# A nanobody interface on a Methyloceanibacter surface antigen domain

The binder covers a helix and a neighbouring strand on a surface antigen domain-containing protein from Methyloceanibacter sp. This surface combines nonpolar side chains, acidic groups and an exposed stretch of backbone.

Target sequence: MAAASEGQQLGLSELKARLDQSDRVAAVQALDLALSELGDGVTLVWQRPERGLVGRIKPVSAFRDDKSRVCRHVVYSLALGAYQRQIEGVACREPNGSWSLG

Starting nanobody: QVQLVESGGGLVQAGGSLRLSCAASGSTFSIYAMGWYRQAPGKQRDFLAVITRSGFTAYADSVKGRFTISRDNAKNTAYLQMNSLKVEDTAVYYCAALRGLTSEGAYWGQGTQVTVSS

Co-folded model of the target and the binder:
Amino acid sequence: MAAASEGQQLGLSELKARLDQSDRVAAVQALDLALSELGDGVTLVWQRPERGLVGRIKPVSAFRDDKSRVCRHVVYSLALGAYQRQIEGVACREPNGSWSLG
Amino acid sequence: QVQLVESGGGLVQAGGSLRLSCAASGSTFSIYAMGWYRQAPGKQRDFLAVITRSGFTAYADSVKGRFTISRDNAKNTAYLQMNSLKVEDTAVYYCAALRGLTSEGAYWGQGTQVTVSS
Repeated sequence: MAAASEGQQLGLSELKARLDQSDRVAAVQALDLALSELGDGVTLVWQRPERGLVGRIKPVSAFRDDKSRVCRHVVYSLALGAYQRQIEGVACREPNGSWSLG
Repeated sequence: QVQLVESGGGLVQAGGSLRLSCAASGSTFSIYAMGWYRQAPGKQRDFLAVITRSGFTAYADSVKGRFTISRDNAKNTAYLQMNSLKVEDTAVYYCAALRGLTSEGAYWGQGTQVTVSS
């Protein structure tokens, strides 16, 4: 097994193509939970075992953008079987209480 | 309105296990996501785990692999199985019936004390 490498990162479009609608709903719900309930540096782990899907979400920092929205820097990883992708981004809280990527 | 009562807390030695129960009455239990949280003295309440109506689960990474959330809709009960307990798990444990997946506007139980001794 010396030739085996680490699992390959899947491109975003390839990972999206493998997620069904329920996976996408779960991913968004988990993100909202993590951004709303966790302090910086705390990782949320969620999974859909019947799908082999695991997600990890860590809010990293908070700031205000030019529109005075509260925003959080977040690291979000998804693994589906042998495929994995890590996404770093910013989510901002909208007036209605939801979070938008952006 | 839903009313929640936690049970199963107590004193346990480090490395031991406890199973917490959260019995619901009043409103229809099956419409809520159920969460477990804990609060040690002088600290903020920490999220531990959530389970939705459909069985989706999420955990704080610090307890993933040691704690397992489950629910039995026929018994209107949510559970937290806690294995490999550590002294730092000592806290009051609360269950919550969640309107979404967050604690905003949640219904809370009274809490049950878990004390882990070395």

Numbering is sequential along each chain and follows no antibody scheme. The target helix presents Ala26, Gln29, Ala30, Asp32, Leu33, Ser36 and Glu37, and the strand runs from Leu44 to Arg48. The binder's CDR2 pairs with the strand, while CDR3 meets the helix.

All structures and outcomes are computed, so prediction rather than assay decides each comparison. Each variant is made from, and compared with, the best design so far, called the reference.

## The strand edge and the adjoining helix

Variant 1 carries F56Y/Y59F in CDR2, where Phe56 rests on target Ala26 and Trp46, and Tyr59 forms a backbone hydrogen bond with target Val45. With these replacements, the reference remains the better predicted binder. The same contacts persist, so they do not explain the decline.

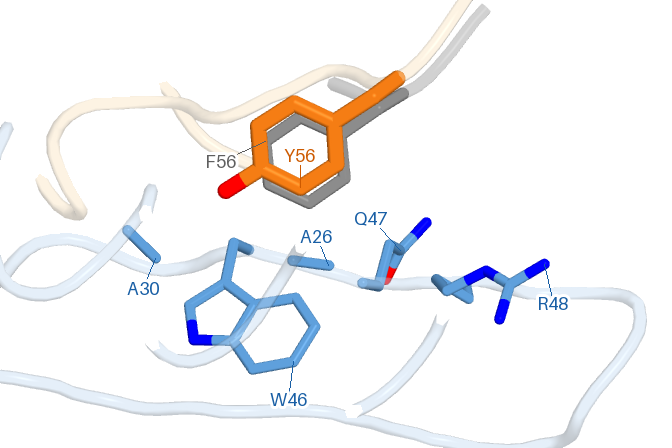
F56Y near target Ala26 and Trp46, with the old side chain gray, the new one orange and target residues blue. Throughout, dashed lines are the polar contacts of just the one model drawn; the discussion ignores those that don't recur across predictions.

Variant 2, F56R/S103L, replaces the same phenylalanine and CDR3 Ser103, which hydrogen-bonds to target Glu37 through backbone and side chain. The pair is predicted to worsen binding greatly. No reliable pose emerges; either a charge on a nonpolar patch or the lost hydroxyl could be responsible.

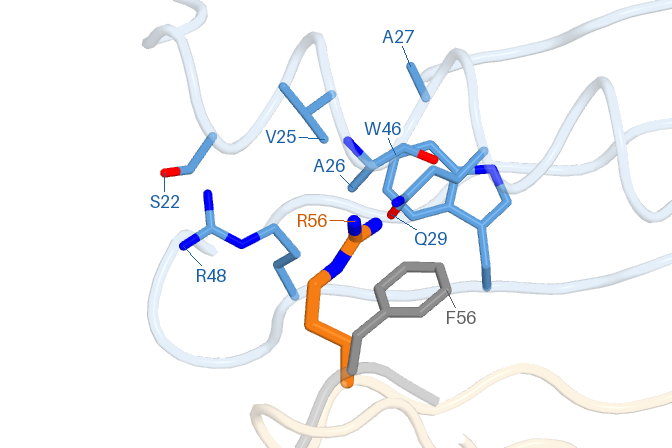
F56R laid onto the earlier design's pose, near target Ala26, Trp46 and Arg48.

Variant 3, F56Y/T57P, repeats the tyrosine and replaces binder Thr57, whose backbone pairs with target Gln47. Modelled binding is far looser than the reference's, and the binder's placement is uncertain. Proline lacks an amide hydrogen and restricts the backbone, so it plausibly disrupts strand pairing.

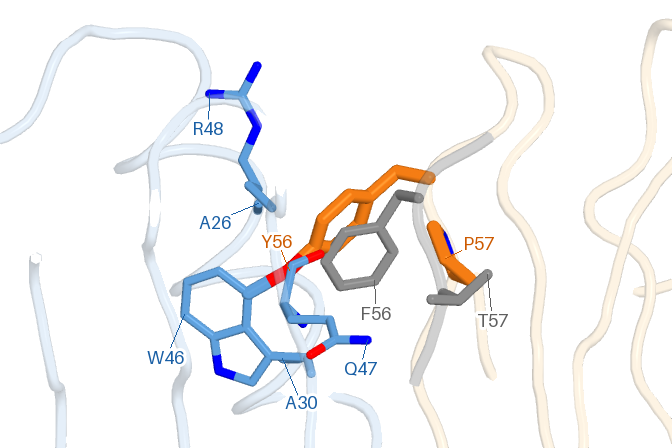
F56Y/T57P beside target Trp46, Gln47 and Arg48.

Variant 4, A58K/L101S, alters CDR2 Ala58, seated on target Leu44 and Trp46, and CDR3 Leu101, which touches target Gln29. There is reason to expect much weaker binding. The complex cannot be placed with confidence. Lysine may suit the hydrophobic site poorly, although serine also removes packing surface.

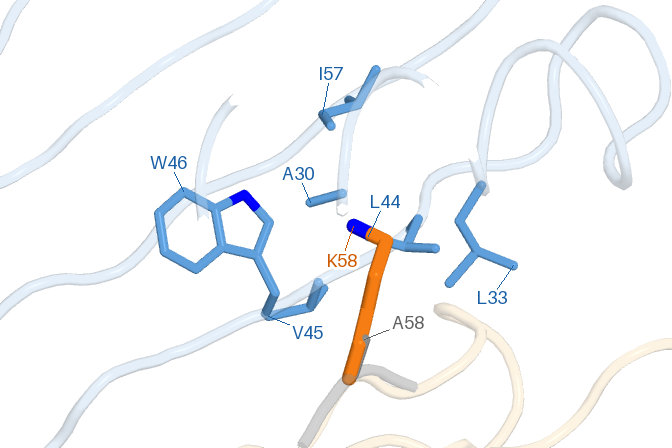
A58K laid onto the earlier design's pose, among target Leu33, Leu44 and Trp46.

Variant 5, T57I/L101I, replaces the threonine paired with target Gln47 and the leucine against target Gln29. It is predicted to outperform the reference and takes its place. Binder Ile57 keeps the backbone bond, while Ile101 reaches target Asp32 and Leu33 as well as Gln29. Broader helix contact may help, as may isoleucine's preference for strands at position 57.

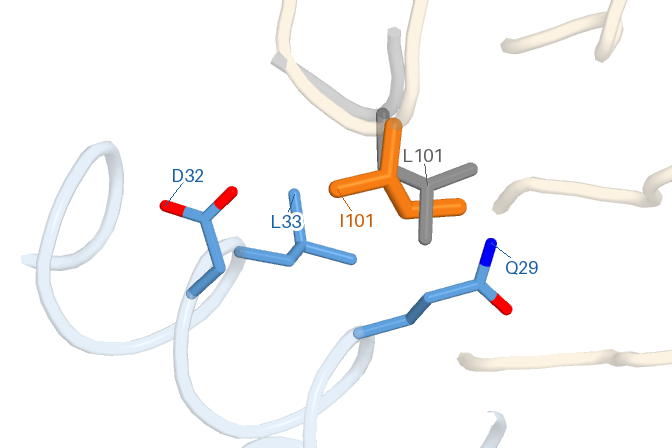
L101I against target Gln29, Asp32 and Leu33.

Variant 6, A58V/Y59V, changes the alanine on target Leu44 and Trp46 and the tyrosine paired with target Val45. The pair leaves predicted binding about the same and is not kept. Binder Val58 adds target Leu33, and Val59 leans on target Val45. Losses elsewhere, including binder Ile57's backbone bond, may offset these gains.

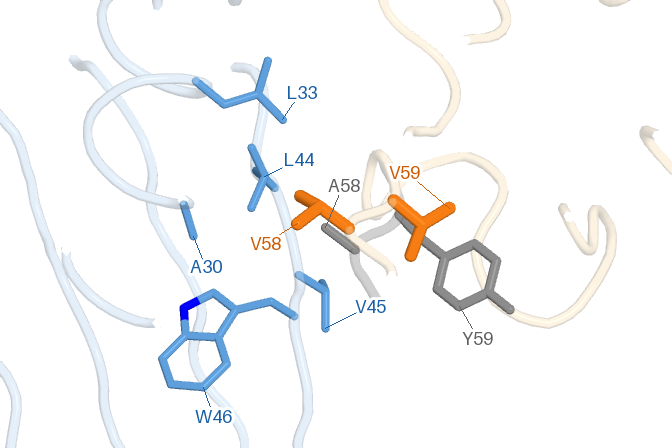
A58V/Y59V beside target Leu33, Leu44, Val45 and Trp46.

## CDR3 on the helix, CDR2 on the strand

Variant 7, Y59R/T102A, replaces that tyrosine again, along with binder Thr102, which now lies against target Asp32 and Glu37. Its computed binding is probably indistinguishable from that of the reference, which stays. Binder Arg59 keeps the backbone bond and rests on target Val45, while Ala102 retains only target Glu37. Position 59 may tolerate change because its bond uses the main chain.

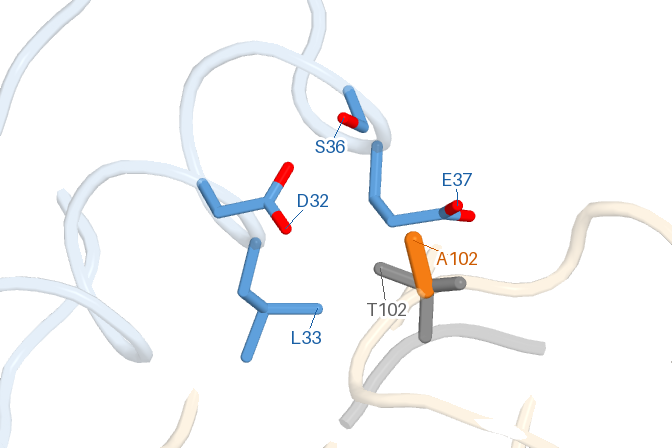
T102A near target Asp32, Ser36 and Glu37.

Variant 8, I101F/T102I, enlarges neighbouring CDR3 residues that together cover target Gln29, Asp32, Leu33 and Glu37. Weaker binding is expected. Binder Phe101 loses target Asp32, Ile102 shifts to target Ser36, and framework Tyr37 loses its hydrogen bond to target Glu37. The added bulk may displace the loop, despite a new salt bridge from binder Glu104 to target Arg93.

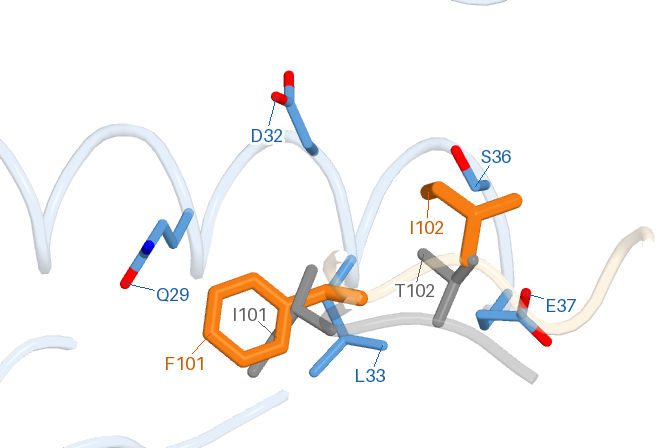
I101F/T102I along target Gln29, Leu33, Ser36 and Glu37.

Variant 9, Y59L/S103Y, changes the binder's hydrogen-bonding partners for target Val45 and Glu37. The reference is predicted to be much the better binder. Binder Leu59 preserves strand pairing, but Tyr103 touches target Glu37 without hydrogen bonding, which makes position 103 the likelier cause.

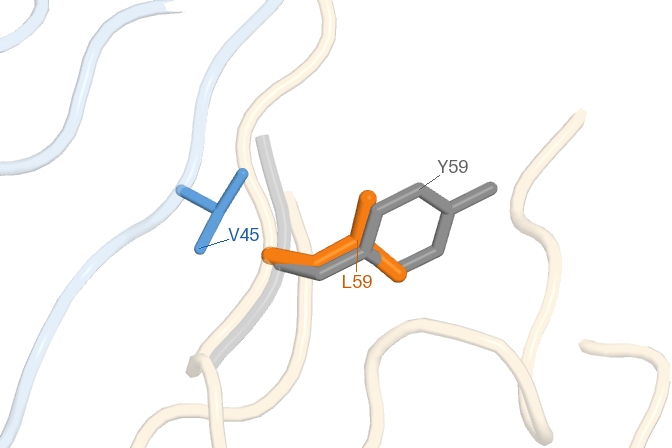
Y59L beside target Val45.

Variant 10, A58S/Y59V, revisits the CDR2 residues lying along target Leu44, Val45 and Trp46. Predicted binding worsens sharply, with no dependable pose. Only serine in place of valine at position 58 separates this design from variant 6, suggesting that even a small polar group is costly on this hydrophobic patch.

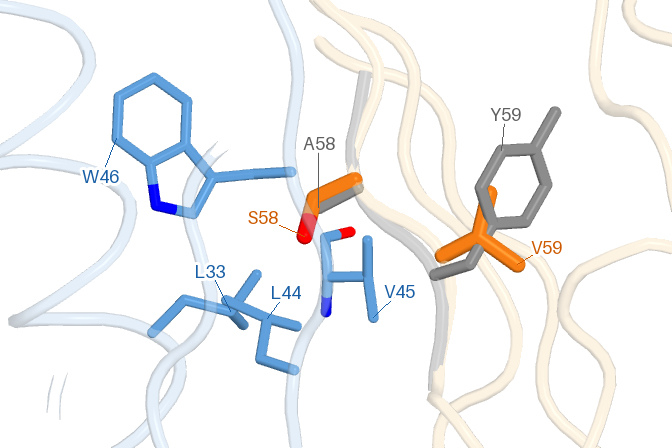
A58S/Y59V laid onto the earlier design's pose, near target Leu44, Val45 and Trp46.

Variant 11, I101G/S103Y, replaces the isoleucine on target Gln29, Asp32 and Leu33 and the serine bonded to target Glu37. Binding is modelled as far looser. Binder Gly101 only grazes target Asp32, Tyr103 lies on target Ser36 and Glu37 without hydrogen bonds, and binder Thr102 loses its packing. Both the nonpolar and polar anchors of CDR3 appear compromised.

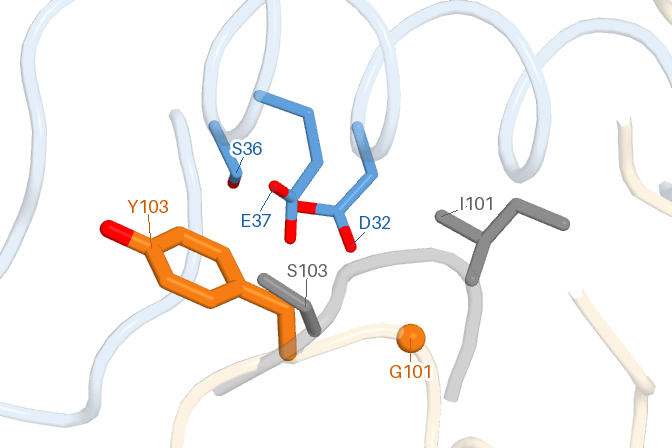
I101G/S103Y near target Asp32, Ser36 and Glu37, with the old binder laid onto the new pose.

Variant 12, I101L/S103D, alters the same helix contacts. There is reason to expect a large loss of affinity. Binder Leu101 reaches only target Gln29, and Asp103 keeps the backbone bond but puts a negative charge beside target Glu37. Repulsion, together with the missing serine hydroxyl, is a likely contributor.

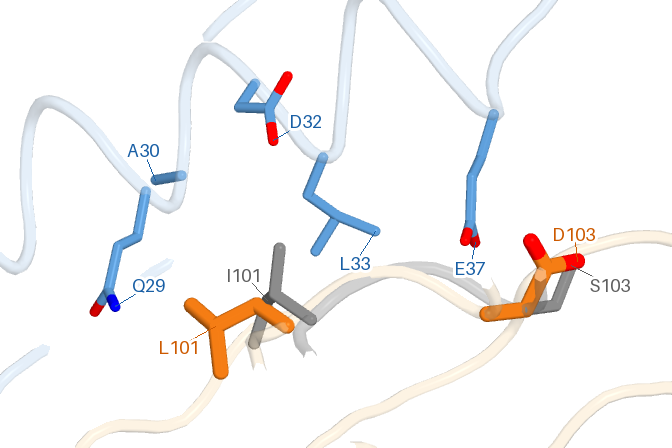
I101L/S103D beside target Gln29, Leu33 and Glu37.

## The patch around target Trp46 and the CDR3 rim

Variant 13, F56M/I101L, replaces binder Phe56, now on target Ala26, Ala30 and Trp46, and the isoleucine spanning target Gln29, Asp32 and Leu33. It is predicted to match the reference, which is retained. Binder Met56 keeps the ring's contacts and adds target Arg48, while Leu101 loses target Leu33. Methionine seems an adequate nonpolar substitute, though opposing effects could cancel.

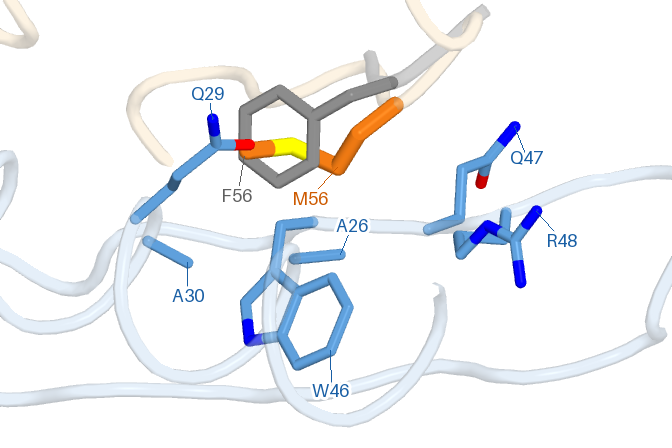
F56M among target Ala26, Ala30, Trp46 and Arg48.

Variant 14, A58F/E104I, changes the alanine on target Leu44 and Trp46 and CDR3 Glu104, which only brushes target Glu37. Computed binding is essentially unchanged, and neither replacement is kept. Binder Phe58 extends to target Gln29, Ala30 and Leu33, while binder Ile104 stays peripheral. A large nonpolar group apparently fits at position 58, but losses that include binder Ile57's backbone bond may cancel any benefit.

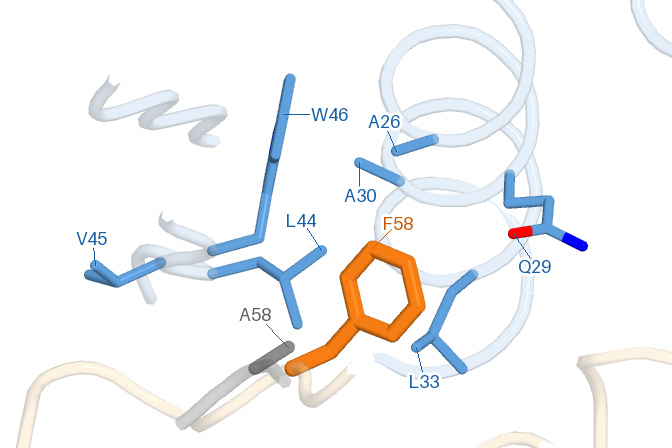
A58F among target Gln29, Ala30, Leu33, Leu44 and Trp46.

Variant 15, A58E/S103G, replaces that alanine and the serine bonded to target Glu37. Predicted binding is far looser. The binder adopts a different pose, in which its Glu58 forms a salt bridge with target Lys16 and touches Arg24 and Val28, and its Gly103 has no stable partner. The move probably reflects damage to the original interface.

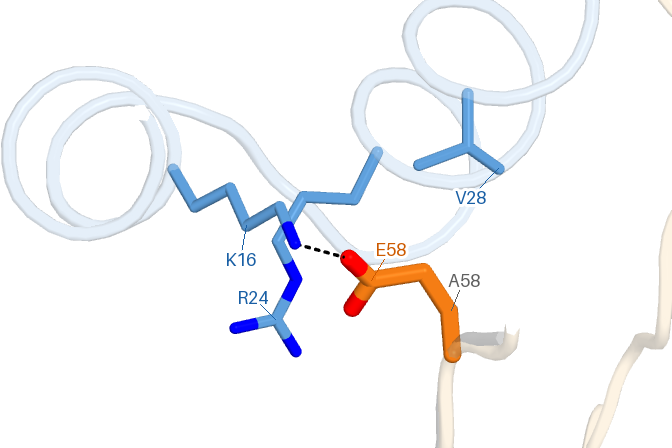
A58E near target Lys16, Arg24 and Val28, with the old binder laid onto the new pose.

Variant 16, T52S/E104R, alters CDR2 Thr52, which has no persistent target contact, and the glutamate at the fringe of target Glu37. Stronger binding is expected, and this becomes the reference. Binder Ser52 remains out of contact and Arg104 only skims target Glu37, so direct contacts do not explain the gain. Removing a negative charge near the acidic helix is one possibility.

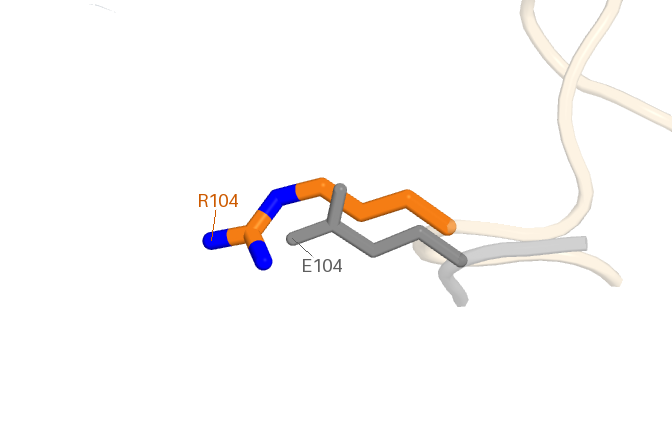
E104R, with no target residue close enough to be drawn.

Variant 17, F56W/I57N, replaces the ring on target Ala26, Ala30 and Trp46 and the isoleucine paired with target Gln47. It is predicted to outperform the reference, and both replacements are carried forward. Binder Trp56 keeps the earlier contacts, reaches target Arg48 and hydrogen-bonds to target Gln29. Binder Asn57 adds packing and a side-chain hydrogen bond to its backbone pairing with target Gln47. Either may help by supplying a polar bond without sacrificing existing contacts.

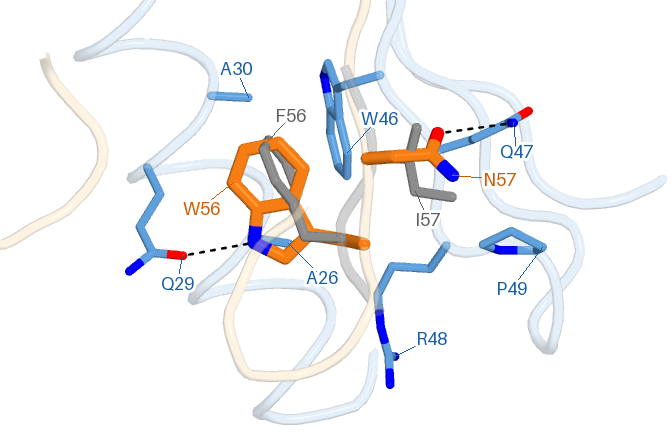
F56W/I57N among target Gln29, Trp46, Gln47 and Arg48.

Variant 18, W56N/A58D, replaces the tryptophan bridging the target's helix and strand and the alanine on target Leu44 and Trp46. Modelled binding worsens greatly, and no trustworthy pose is found. Losing the broad ring and placing a carboxylate against nonpolar residues could each contribute.

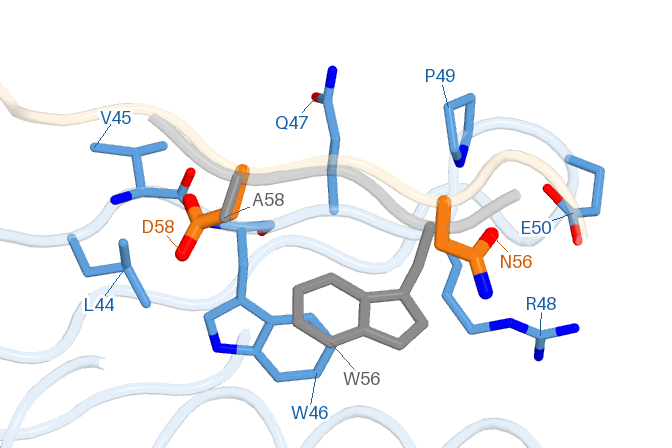
W56N/A58D laid onto the earlier design's pose, near target Leu44, Trp46 and Arg48.

## The whole interface

The best design is variant 17, which carries T52S/F56W/T57N/L101I/E104R relative to the start. It is predicted to bind far better than the starting nanobody, and its interface is modelled with confidence.

Final sequence: QVQLVESGGGLVQAGGSLRLSCAASGSTFSIYAMGWYRQAPGKQRDFLAVISRSGWNAYADSVKGRFTISRDNAKNTAYLQMNSLKVEDTAVYYCAALRGITSRGAYWGQGTQVTVSS

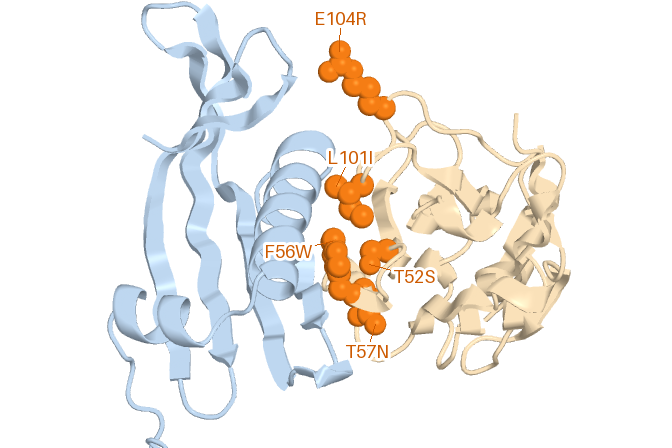
The final complex, with the target pale blue, the binder pale orange and side chains that differ from the start as orange spheres.

Because the replacements come in pairs, most preferences at single positions are inferences. Along the strand, the predictions favor backbone pairing from binder positions 57, 59 and 61 to target Gln47, Val45 and Thr43. Asparagine suits position 57, and position 59 can accept valine or arginine. Beside the strand, they favor a large, mostly nonpolar side chain at binder position 56, especially tryptophan, and a nonpolar one at 58, where alanine suffices. Framework Phe47, never varied, covers target Leu33, Leu38 and Leu44.

On the helix, the predictions favor an aliphatic residue such as isoleucine at binder position 101, a small residue at 102, and serine at 103 to hydrogen-bond with target Glu37. Arginine is acceptable at 104, although it ends up near the like charge of target Arg93. The binder changes to avoid, as predicted, are arginine or asparagine at 56, proline at 57, polar or charged groups at 58, combined bulk at 101 and 102, and loss of Ser103.